The target is an MnmC-like methyltransferase domain-containing protein from Bacteroidota, and the sequence here may cover just one of its domains.

Target sequence: MKIKIVETDDGSHSLFIRELDESYHSMFGAVNESNHVFINAGLNILPNTIKIINLLEIGFGTGLNALLTFLNCKKKQTRVNYYSIEPYPLLSEIYEQLNYPEILGKRNIREIFIQMHKSEWNTEVNLNKYFSLKKMKEKLESINLPSDFYHLVYFDAFAPDVNPELWVQDIFDKIYVSMITDGVFVTYSAKGAVRRNLQKSGFRVERIPGPKGKREMLRAVKT

Starting minibinder: DEFLEELRELVLEYIKPEHIADALDLIARYGKTGSKKYHLIVLFQYAQNNDAGYERLRRIVKKYS

The two are predicted to dock like this:
Amino acid sequence: MKIKIVETDDGSHSLFIRELDESYHSMFGAVNESNHVFINAGLNILPNTIKIINLLEIGFGTGLNALLTFLNCKKKQTRVNYYSIEPYPLLSEIYEQLNYPEILGKRNIREIFIQMHKSEWNTEVNLNKYFSLKKMKEKLESINLPSDFYHLVYFDAFAPDVNPELWVQDIFDKIYVSMITDGVFVTYSAKGAVRRNLQKSGFRVERIPGPKGKREMLRAVKT
Amino acid sequence: DEFLEELRELVLEYIKPEHIADALDLIARYGKTGSKKYHLIVLFQYAQNNDAGYERLRRIVKKYS
């Protein structure tokens, strides 16, 4: 395979493109980072009084965040309606080789993981009573989002130096309008420009402890 | 713009029909935004199943780096 599947520090896979010296996930642990940033700092901080969460993901990518959220929504006893924006889906030859089901050690989750990748685009698919998935094959720059709808945003685009066009004021304004009051936005980046752009959109922004390999991450709340 | 034209030629010759429209869209957006790495990440994925296409992309990237 020309794109390399590589093992990160927690044994979970990332994708490495030698010609660009770029990877999809942190080499300090793909599962560890996604759990820290999106599950622990995001999903798990929402009040237990919220029984149905509308969740927007920027970048379906490897499907890791969707899989982790699926595994956690039953434990939380919370219904998650998962919406993911991905203009350029990962090829089946690549996602079929990822070891996230086996790393997470749960029975029969490989079938769920493959189903997430193979599910019909632009269609809401119920995976169980706690989780639905809608993958939207669209560009974040041009998609129309509902107003005052999302409780939680996973902003997992490639880094600002890799894909700077997604880390701009107009994008954060669009996401801000789409979120409910007290909605939560989480991202792995703690860059000052990202923080300032989020603040300009109207978010209250926190710098919080980052995952392994990063000192800080950002959590933003629509007030 | 020699770089973008070489990328277009690569796409039309080597990329699977189901990905050509997306690949051409990527190239068109690259010329507007200058976000080299992201667009190349996606093109390398689309070329993954064609050895000649992948090698051509590798040479184009090296030539204009």
């Amino acid at each position: 395979m020309k794109i390399k599947i590589v093992e990160t520090d927690d044994g979970s896979h990332s994708l490495f493109i030698r010609e660009l010296d770029e990877s999809y996930h942190s080499m300090f642990g793909a599962v560890n980072e996604s759990n820290h940033v999106f599950i622990n700092a995001g999903l798990n901080i929402l009040p237990n009084t919220i029984k149905i969460i509308n969740l927007l993901e920027i970048g379906f990518g490897t499907g890791l965040n969707a899989l982790l959220t699926f595994l956690n929504c039953k434990k939380k006893q919370t219904r998650v309606n998962y919406y993911s924006i991905e203009p350029y889906p990962l090829l089946s030859e690549i996602y079929e080789q990822l070891n996230y089901p086996e790393i997470l050690g749960k029975r029969n989750i490989r079938e769920i993981f493959i189903q997430m990748h193979k599910s019909e685009w632009n269609t809401e698919v119920n995976l169980n009573k706690y989780f639905s998935l809608k993958k939207m094959k669209e560009k974040l720059e041009s998609i129309n989002l509902p107003s005052d709808f999302y409780h939680l945003v996973y902003f997992d685009a490639f880094a600002p130096d890799v894909n700077p066009e997604l880390w701009v004021q107009d994008i954060f304004d669009k996401i801000y309008v789409s979120m409910i009051t007290d909605g939560v936005f989480v991202t792995y980046s703690a860059k000052g420009a990202v923080r300032r752009n989020l603040q300009k959109s109207g978010f209250r922004v926190e710098r919080i402890p980052g995952p392994k390999g990063k000192r800080e991450m950002l959590r933003a709340v629509k007030t | 713009d020699e770089f973008l034209e070489e990328l277009r030629e690569l796409v039309l010759e080597y990329i699977k029909p189901e990905h050509i429209a997306d690949a051409l869209d990527l190239i068109a957006r690259y010329g507007k935004t200058g976000s080299k790495k992201y667009h190349l990440i996606v093109l390398f994925q689309y070329a993954q199943n064609n050895d000649a296409g992948y090698e051509r992309l590798r040479r184009i990237v090296k030539k204009y780096s």

Every structure and outcome below is computed rather than measured, with each effect judged from a prediction of the interface.

## Tyr54Asn

Predicted affinity falls with Tyr54Asn, in the binder's fourth helix. The tyrosine lies against the target's Lys2 and Glu19 and hydrogen-bonds to the glutamate. Asparagine gives up these contacts and touches only target Met1, while the binder's Gln48 loses a backbone hydrogen bond to Lys2. The likely problem is reach: asparagine can form hydrogen bonds, but it is much shorter and has no ring to lay across the surface. The starting design remains the current lead.

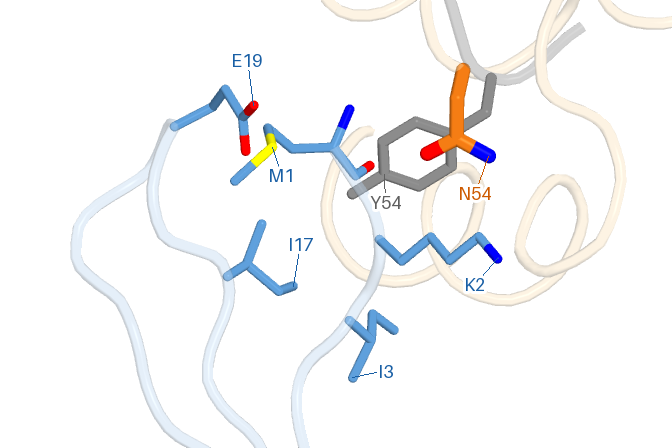
Tyr54Asn near target Met1, Lys2 and Glu19, with the old side chain in gray, the new one in orange and the target's residues in blue. Only one of the repeated predictions is pictured each time, with dashes for its possible hydrogen bonds; a bond that most other predictions lack is treated as absent in the text.

## Tyr38Trp/Arg58Glu

The pair Tyr38Trp/Arg58Glu comes out behind in the prediction and is dropped. At position 38, in the binder's third helix, tryptophan keeps the tyrosine's contacts with target Tyr88, Phe158, Val162 and Asn163, including the backbone hydrogen bond to Val162. In the fourth helix, Glu58 puts a negative charge beside the target's Glu19. Either a poorer fit of the larger ring or charge repulsion could be responsible, and this variant cannot separate them.

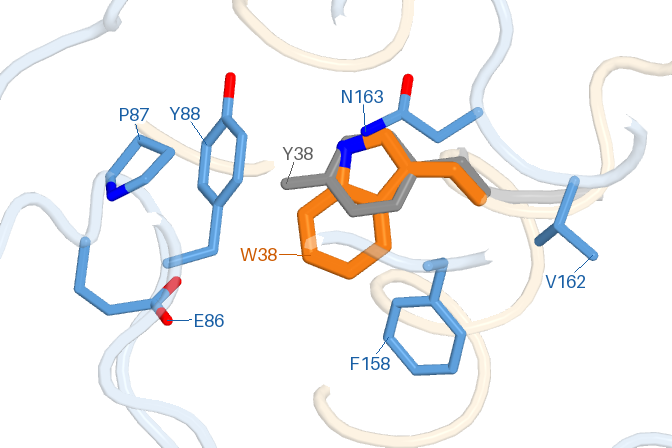
Tyr38Trp among target Tyr88, Phe158, Val162 and Asn163.

## Ser35Tyr

Ser35Tyr leaves predicted binding about where it was. The serine, in the loop before the binder's third helix, hydrogen-bonds to the backbone of target Val162 and rests against Pro164. Tyrosine keeps only the proline contact. The loop seems to have room for a ring, and the lost bond is either minor or offset elsewhere. The current lead keeps its serine.

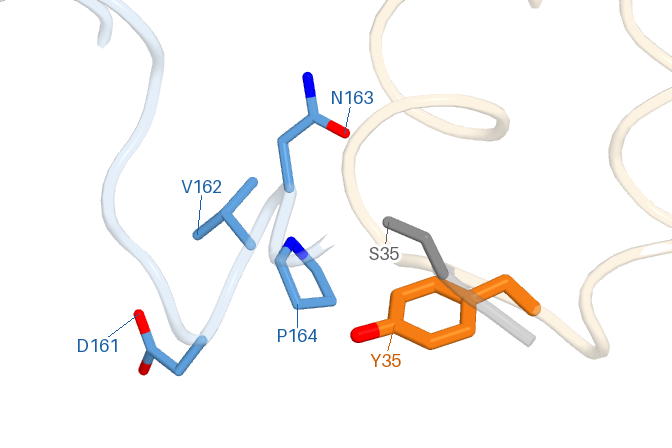
Ser35Tyr beside target Val162, Asn163 and Pro164.

## Lys37Asn

With Lys37Asn, predicted affinity holds steady. This lysine in the binder's third helix forms a salt bridge with target Glu22 and touches Val162. Asparagine hydrogen-bonds to the same glutamate and leans on target Leu20 instead. A neutral polar partner for Glu22 apparently serves about as well as a charged one, and the substitution is not carried forward.

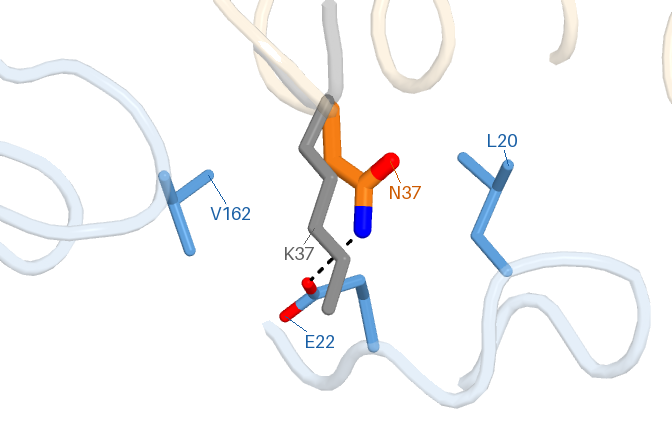
Lys37Asn with target Leu20, Glu22 and Val162.

## Gln48Pro/Tyr54Leu

Predicted binding is far weaker for Gln48Pro/Tyr54Leu. The binder's Gln48, late in the third helix, holds the target's N-terminus through hydrogen bonds to Lys2 and the Ile3 backbone. Proline, which has no backbone NH and tends to disrupt helices, only grazes Lys2. Leu54 still meets Lys2 but loses target Glu19, and the salt bridge from the binder's Asp51 to Lys2 disappears too. Together, the substitutions appear to loosen this whole end of the interface, and neither is kept.

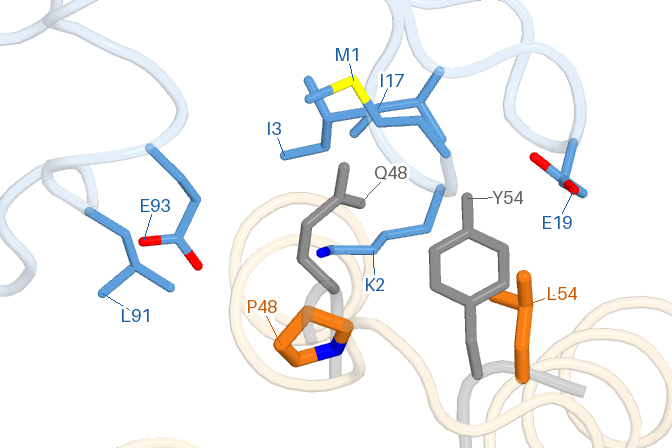
Gln48Pro/Tyr54Leu near target Lys2, Ile3 and Glu19.

## Leu26Phe/Arg29Tyr

Leu26Phe/Arg29Tyr, both in the binder's second helix, underperforms in silico. Leucine sits against the target's Tyr88, whereas the larger phenylalanine hardly meets it, perhaps because the ring cannot settle into the same space. Tyr29 removes a positive charge close to target Lys139, but also trades a salt bridge with Glu141 for a hydrogen bond. Either change could carry the cost, and the current lead stands.

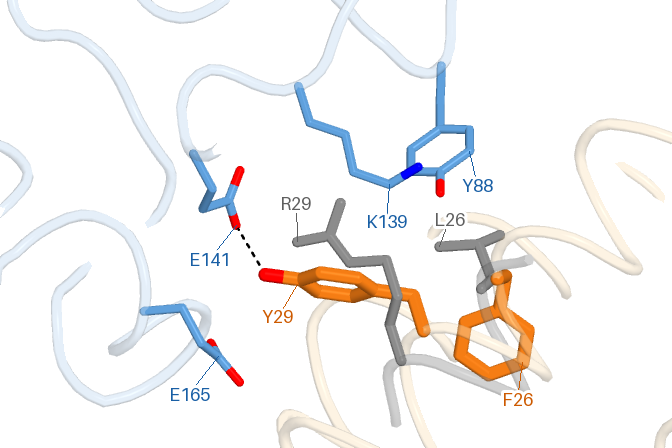
Leu26Phe/Arg29Tyr facing target Tyr88, Lys139 and Glu141.

## Lys37Leu/Phe44Arg

Predicted affinity falls sharply with Lys37Leu/Phe44Arg. The variant cannot be placed on the target with confidence, so only the old contacts offer clues. The binder's Lys37 pairs with target Glu22, and Phe44, two turns along the same helix, covers Ile17, Glu19 and Leu20. The substitutions put a hydrocarbon beside an acid and a charge on a largely hydrophobic patch, both plausible liabilities. The pair is discarded.

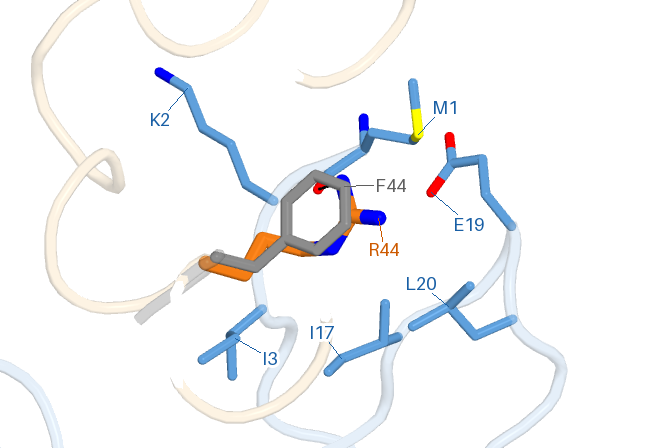
Phe44Arg with target Ile17, Glu19 and Leu20.

## Lys37Arg/His39Tyr

Lys37Arg/His39Tyr comes out ahead in the prediction and becomes the current lead. Arginine keeps the salt bridge to target Glu22, and its broad guanidinium group adds a hydrogen bond to the Leu20 backbone. Tyr39, also in the third helix, only brushes target Glu165, as the histidine did. Nearby, the binder's Ser35 moves its hydrogen bonding from Val162 to the target's Asn163 and Glu165, while the second helix loses polar contacts with Tyr88 and Glu141. The gain belongs to the pair, since both changed at once.

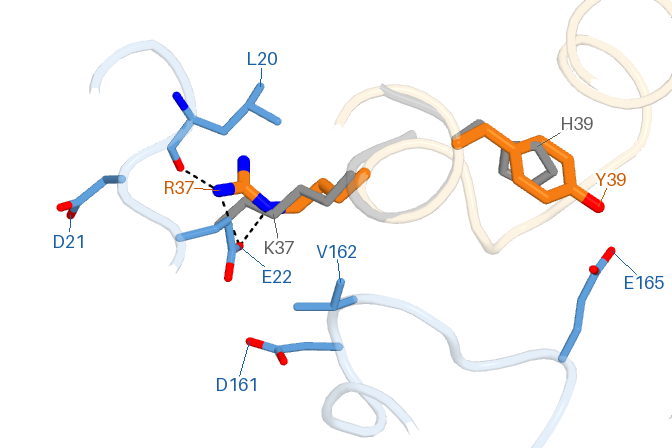
Lys37Arg/His39Tyr near target Leu20, Glu22, Val162 and Glu165.

## Phe44Ile/Arg58Thr

Phe44Ile/Arg58Thr lands far behind the current lead in the prediction. Ile44 still meets target Ile17 and Leu20 and picks up Lys2 and Ile3, but leaves Glu19. The short Thr58 also lets go of Glu19 and finds no lasting partner. A branched side chain may be a poor substitute for a flat ring here even though both are hydrophobic, but the loss of the arginine could contribute as well. Neither substitution is kept.

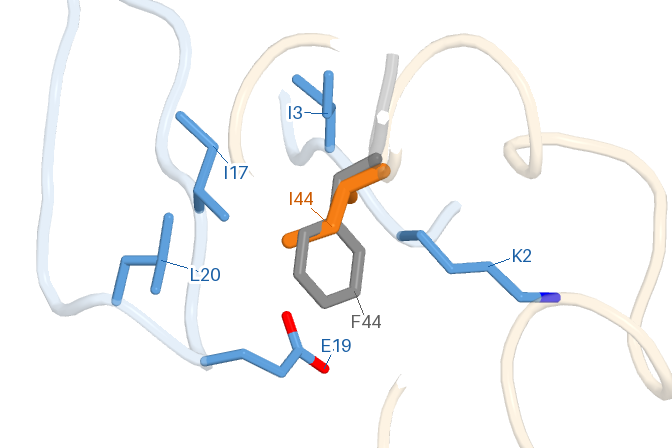
Phe44Ile among target Lys2, Ile3, Ile17, Glu19 and Leu20.

## Arg58Glu

On its own, Arg58Glu makes no clear difference to predicted binding, and the arginine stays. Glutamate remains in contact with the target's Glu19 despite their like charges, perhaps because water screens them at the edge of the interface. This points toward Trp38 and Ile44 as the likelier causes of the earlier losses involving position 58, although the tryptophan was tried in a different background and threonine was never tried alone.

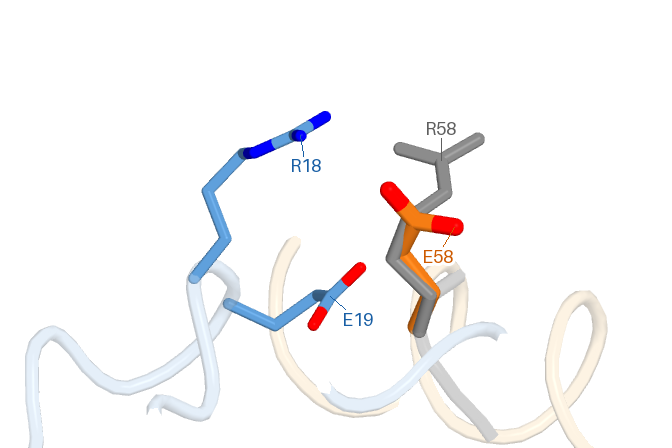
Arg58Glu beside target Arg18 and Glu19.

## Leu40Phe

Predicted binding is weaker with Leu40Phe, so the current lead is unchanged. Both side chains sit against target Leu20 from the binder's third helix. Farther off, the binder's Thr33 and Ser35 lose hydrogen bonds to target Glu165 and Asn163, while the second helix regains polar contacts. The contacts give no clear cause, though the bulkier ring may seat the helix less well.

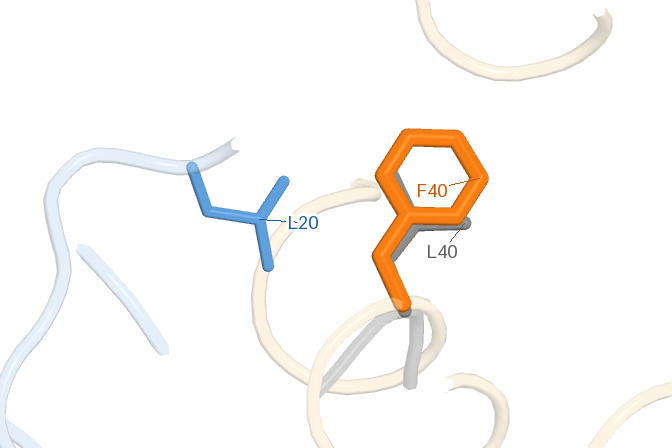
Leu40Phe next to target Leu20.

## Leu40Asp

Leu40Asp sends predicted affinity down steeply and is set aside. Aspartate still touches the target's Leu20, but a carboxylate beside a hydrocarbon gives up some of its water without gaining a polar partner. The binder's Gln48 and Tyr54 also lose contacts at the target's N-terminus. Taken with the phenylalanine result, this suggests that position 40 needs a hydrophobic side chain of about leucine's size and shape.

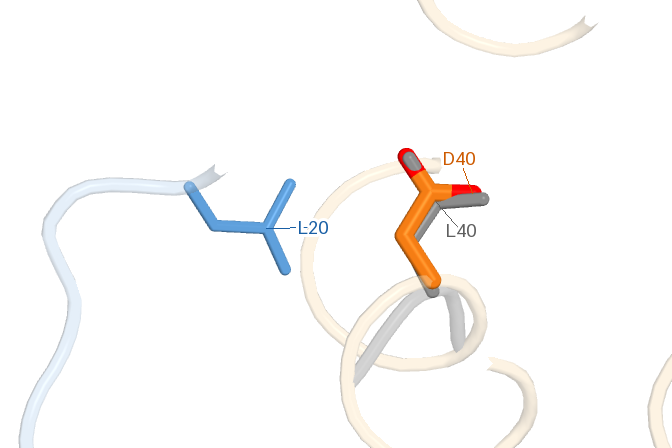
Leu40Asp next to target Leu20.

## Ser35Phe/Gln48Met

The variant Ser35Phe/Gln48Met underperforms badly in silico and is not carried forward. The binder settles into a different position, and Phe35 makes no consistent contact where serine hydrogen-bonded to target Asn163 and Glu165. Met48 keeps the backbone bond to target Lys2 and lies against Leu91 and Ile94, but lacks the amide that bonded to the Ile3 backbone. Tyrosine was tolerated at 35, which casts suspicion on the methionine, but that was before Ser35 acquired its present partners.

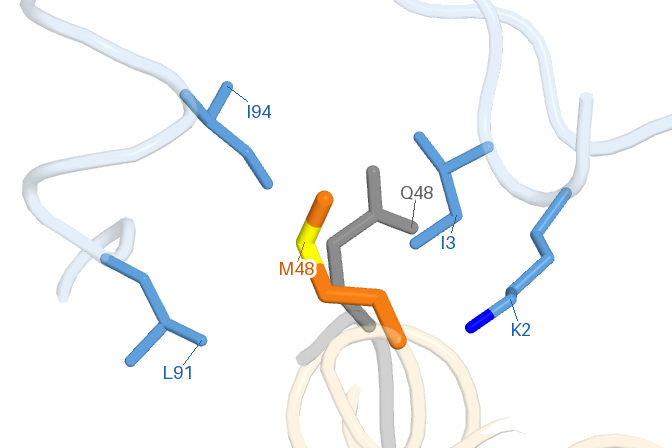
Gln48Met with target Lys2, Ile3, Leu91 and Ile94.

## Leu26Ala

Predicted affinity rises with Leu26Ala, and this variant becomes the current lead. Alanine still touches target Tyr88 from the second helix, and its neighbours now engage more fully. The binder's Asp25 recovers its hydrogen bond to Tyr88, Tyr39 comes to rest against that same ring, and Tyr46 reaches target Leu91. A smaller side chain probably lets the binder close around Tyr88, a reading consistent with the loss in the pair containing Phe26.

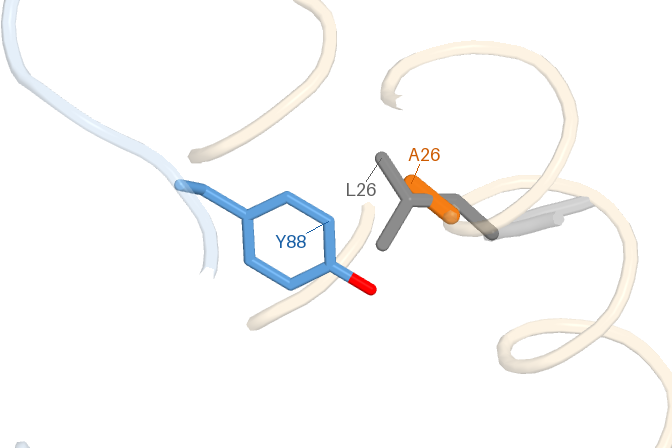
Leu26Ala beside target Tyr88.

## Gln45Pro/Asp51Arg

Gln45Pro/Asp51Arg gives much weaker predicted binding, with no reliable placement on the target, and is dropped. In the current lead, the binder's Gln45 hydrogen-bonds to the backbone of target Pro89 and Leu91 while lying against Ile3, Leu90 and Ile94. Asp51 forms a salt bridge with target Lys2. Proline removes the amide and probably distorts the third helix, while arginine would face a like charge. How the damage divides between them is unknown.

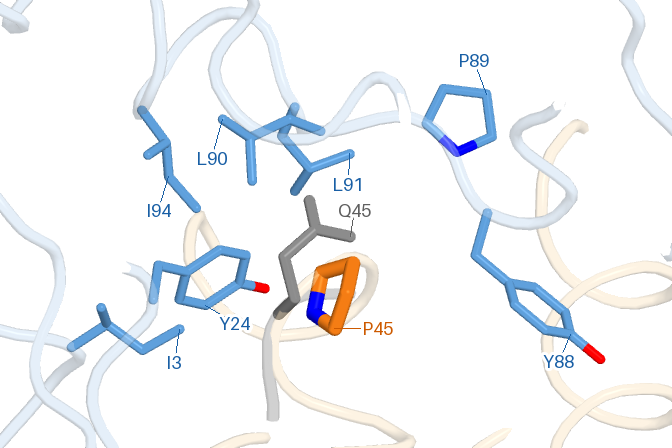
Gln45Pro, with the variant laid onto the earlier design's pose, near target Pro89, Leu90, Leu91 and Ile94.

## Phe44Tyr/Gln45Tyr

With Phe44Tyr/Gln45Tyr, predicted affinity falls a long way, and the current lead stays. Tyr44 meets the same target residues as phenylalanine but brings a hydroxyl to a mostly nonpolar patch. Tyr45 keeps the hydrogen bond to the target's Leu91 backbone, yet loses the one to Pro89 and the contact with Ile3. The binder's Gln48 and Tyr54 both lose their bonds to the Ile3 backbone. The extra bulk may disturb this region, though neither substitution is isolated.

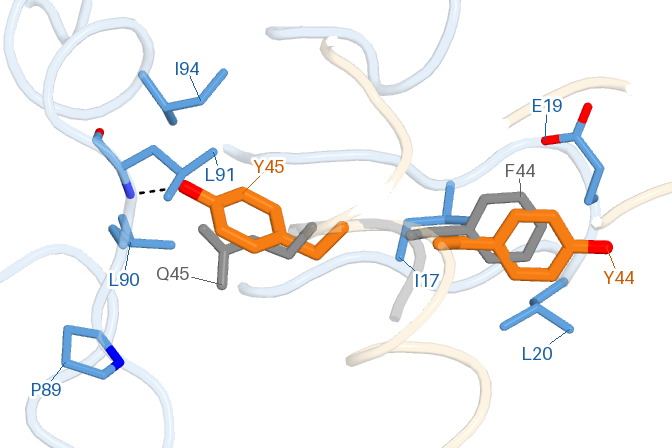
Phe44Tyr/Gln45Tyr among target Ile17, Leu20, Pro89, Leu91 and Ile94.

## Arg37Lys

The reversion Arg37Lys comes out about level in the prediction, so arginine is retained. Lysine keeps the salt bridge with target Glu22 and the contact with Val162, losing only the hydrogen bond to the Leu20 backbone. That bond therefore seems to add little. The earlier gain from Lys37Arg/His39Tyr may owe more to Tyr39, although Ala26 has since changed the background.

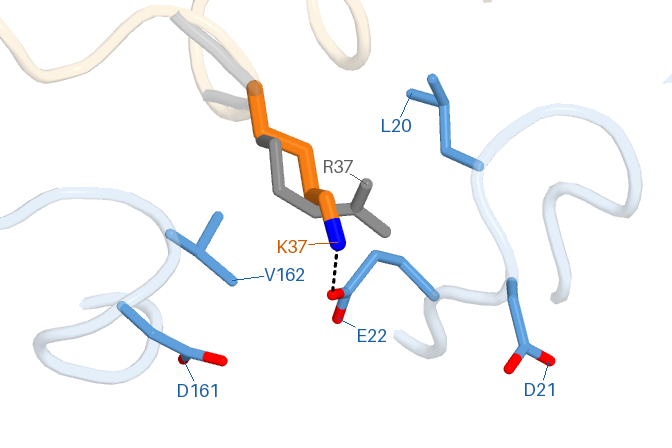
Arg37Lys with target Leu20, Glu22 and Val162.

## Asp25Leu/Gln48Glu

Asp25Leu/Gln48Glu weakens predicted binding and is not adopted. The binder's Asp25 hydrogen-bonds to target Tyr88 and forms a salt bridge with Lys139. Leucine can do neither and scarcely reaches Tyr88, and the binder's Ala26 and Arg29 lose their contacts too. Glu48 still hydrogen-bonds to the target's N-terminal backbone, although the binder's Gln45 loses its bond to Pro89. The contacts point more toward position 25, but the new charge at 48 may share the cost.

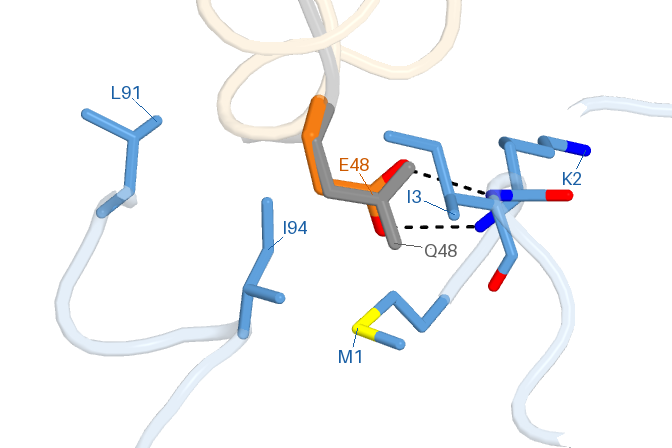
Gln48Glu near target Met1, Lys2, Ile3 and Ile94.

## The resulting design and the target's preferences

The best design overall is Leu26Ala/Lys37Arg/His39Tyr. It comes out far ahead of the starting design in the prediction, with a confidently modelled interface.

Final sequence: DEFLEELRELVLEYIKPEHIADALDAIARYGKTGSKRYYLIVLFQYAQNNDAGYERLRRIVKKYS

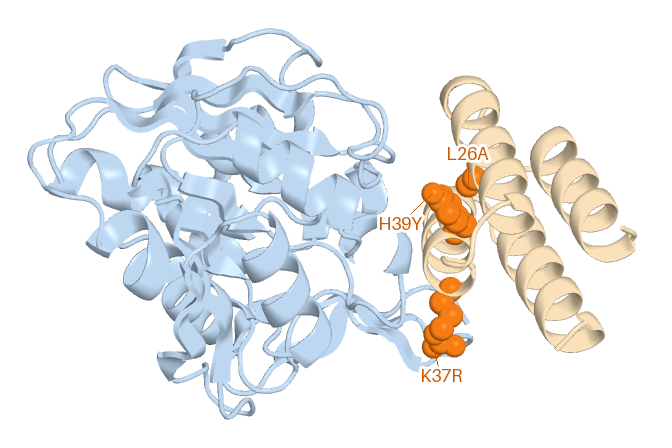
The whole final complex, with the target in pale blue, the binder in pale orange and the side chains that differ from the start as orange spheres.

The predictions favor a third helix that presents closely fitted nonpolar side chains. The binder's Leu40, Ile41 and Phe44 cover the target patch around Ile17 and Leu20, while Tyr38 sits among Tyr88, Phe158 and Val162. Leucine is preferred at 40, and every variant replacing Tyr38 or Phe44 falls behind, though always with a second substitution. Around target Tyr88, the favored arrangement is a small residue at binder position 26, with Tyr39 against the ring and Asp25 bonding to both Tyr88 and Lys139.

At the other end, the predictions favor keeping Gln45 and Gln48, whose amides bond to the target's backbone, although their importance is inferred from paired substitutions. Tyr54 supplies the reach to span target Lys2 and Glu19, and Asp51 complements Lys2. There is more freedom at binder position 37, where lysine, arginine or asparagine can partner target Glu22, and at 58, which tolerates a charge reversal.

The changes to avoid, going by these predictions, are charges on the hydrophobic face, larger rings where a side chain already fits, prolines in the third helix, and substitutions that remove the polar groups holding the target's backbone.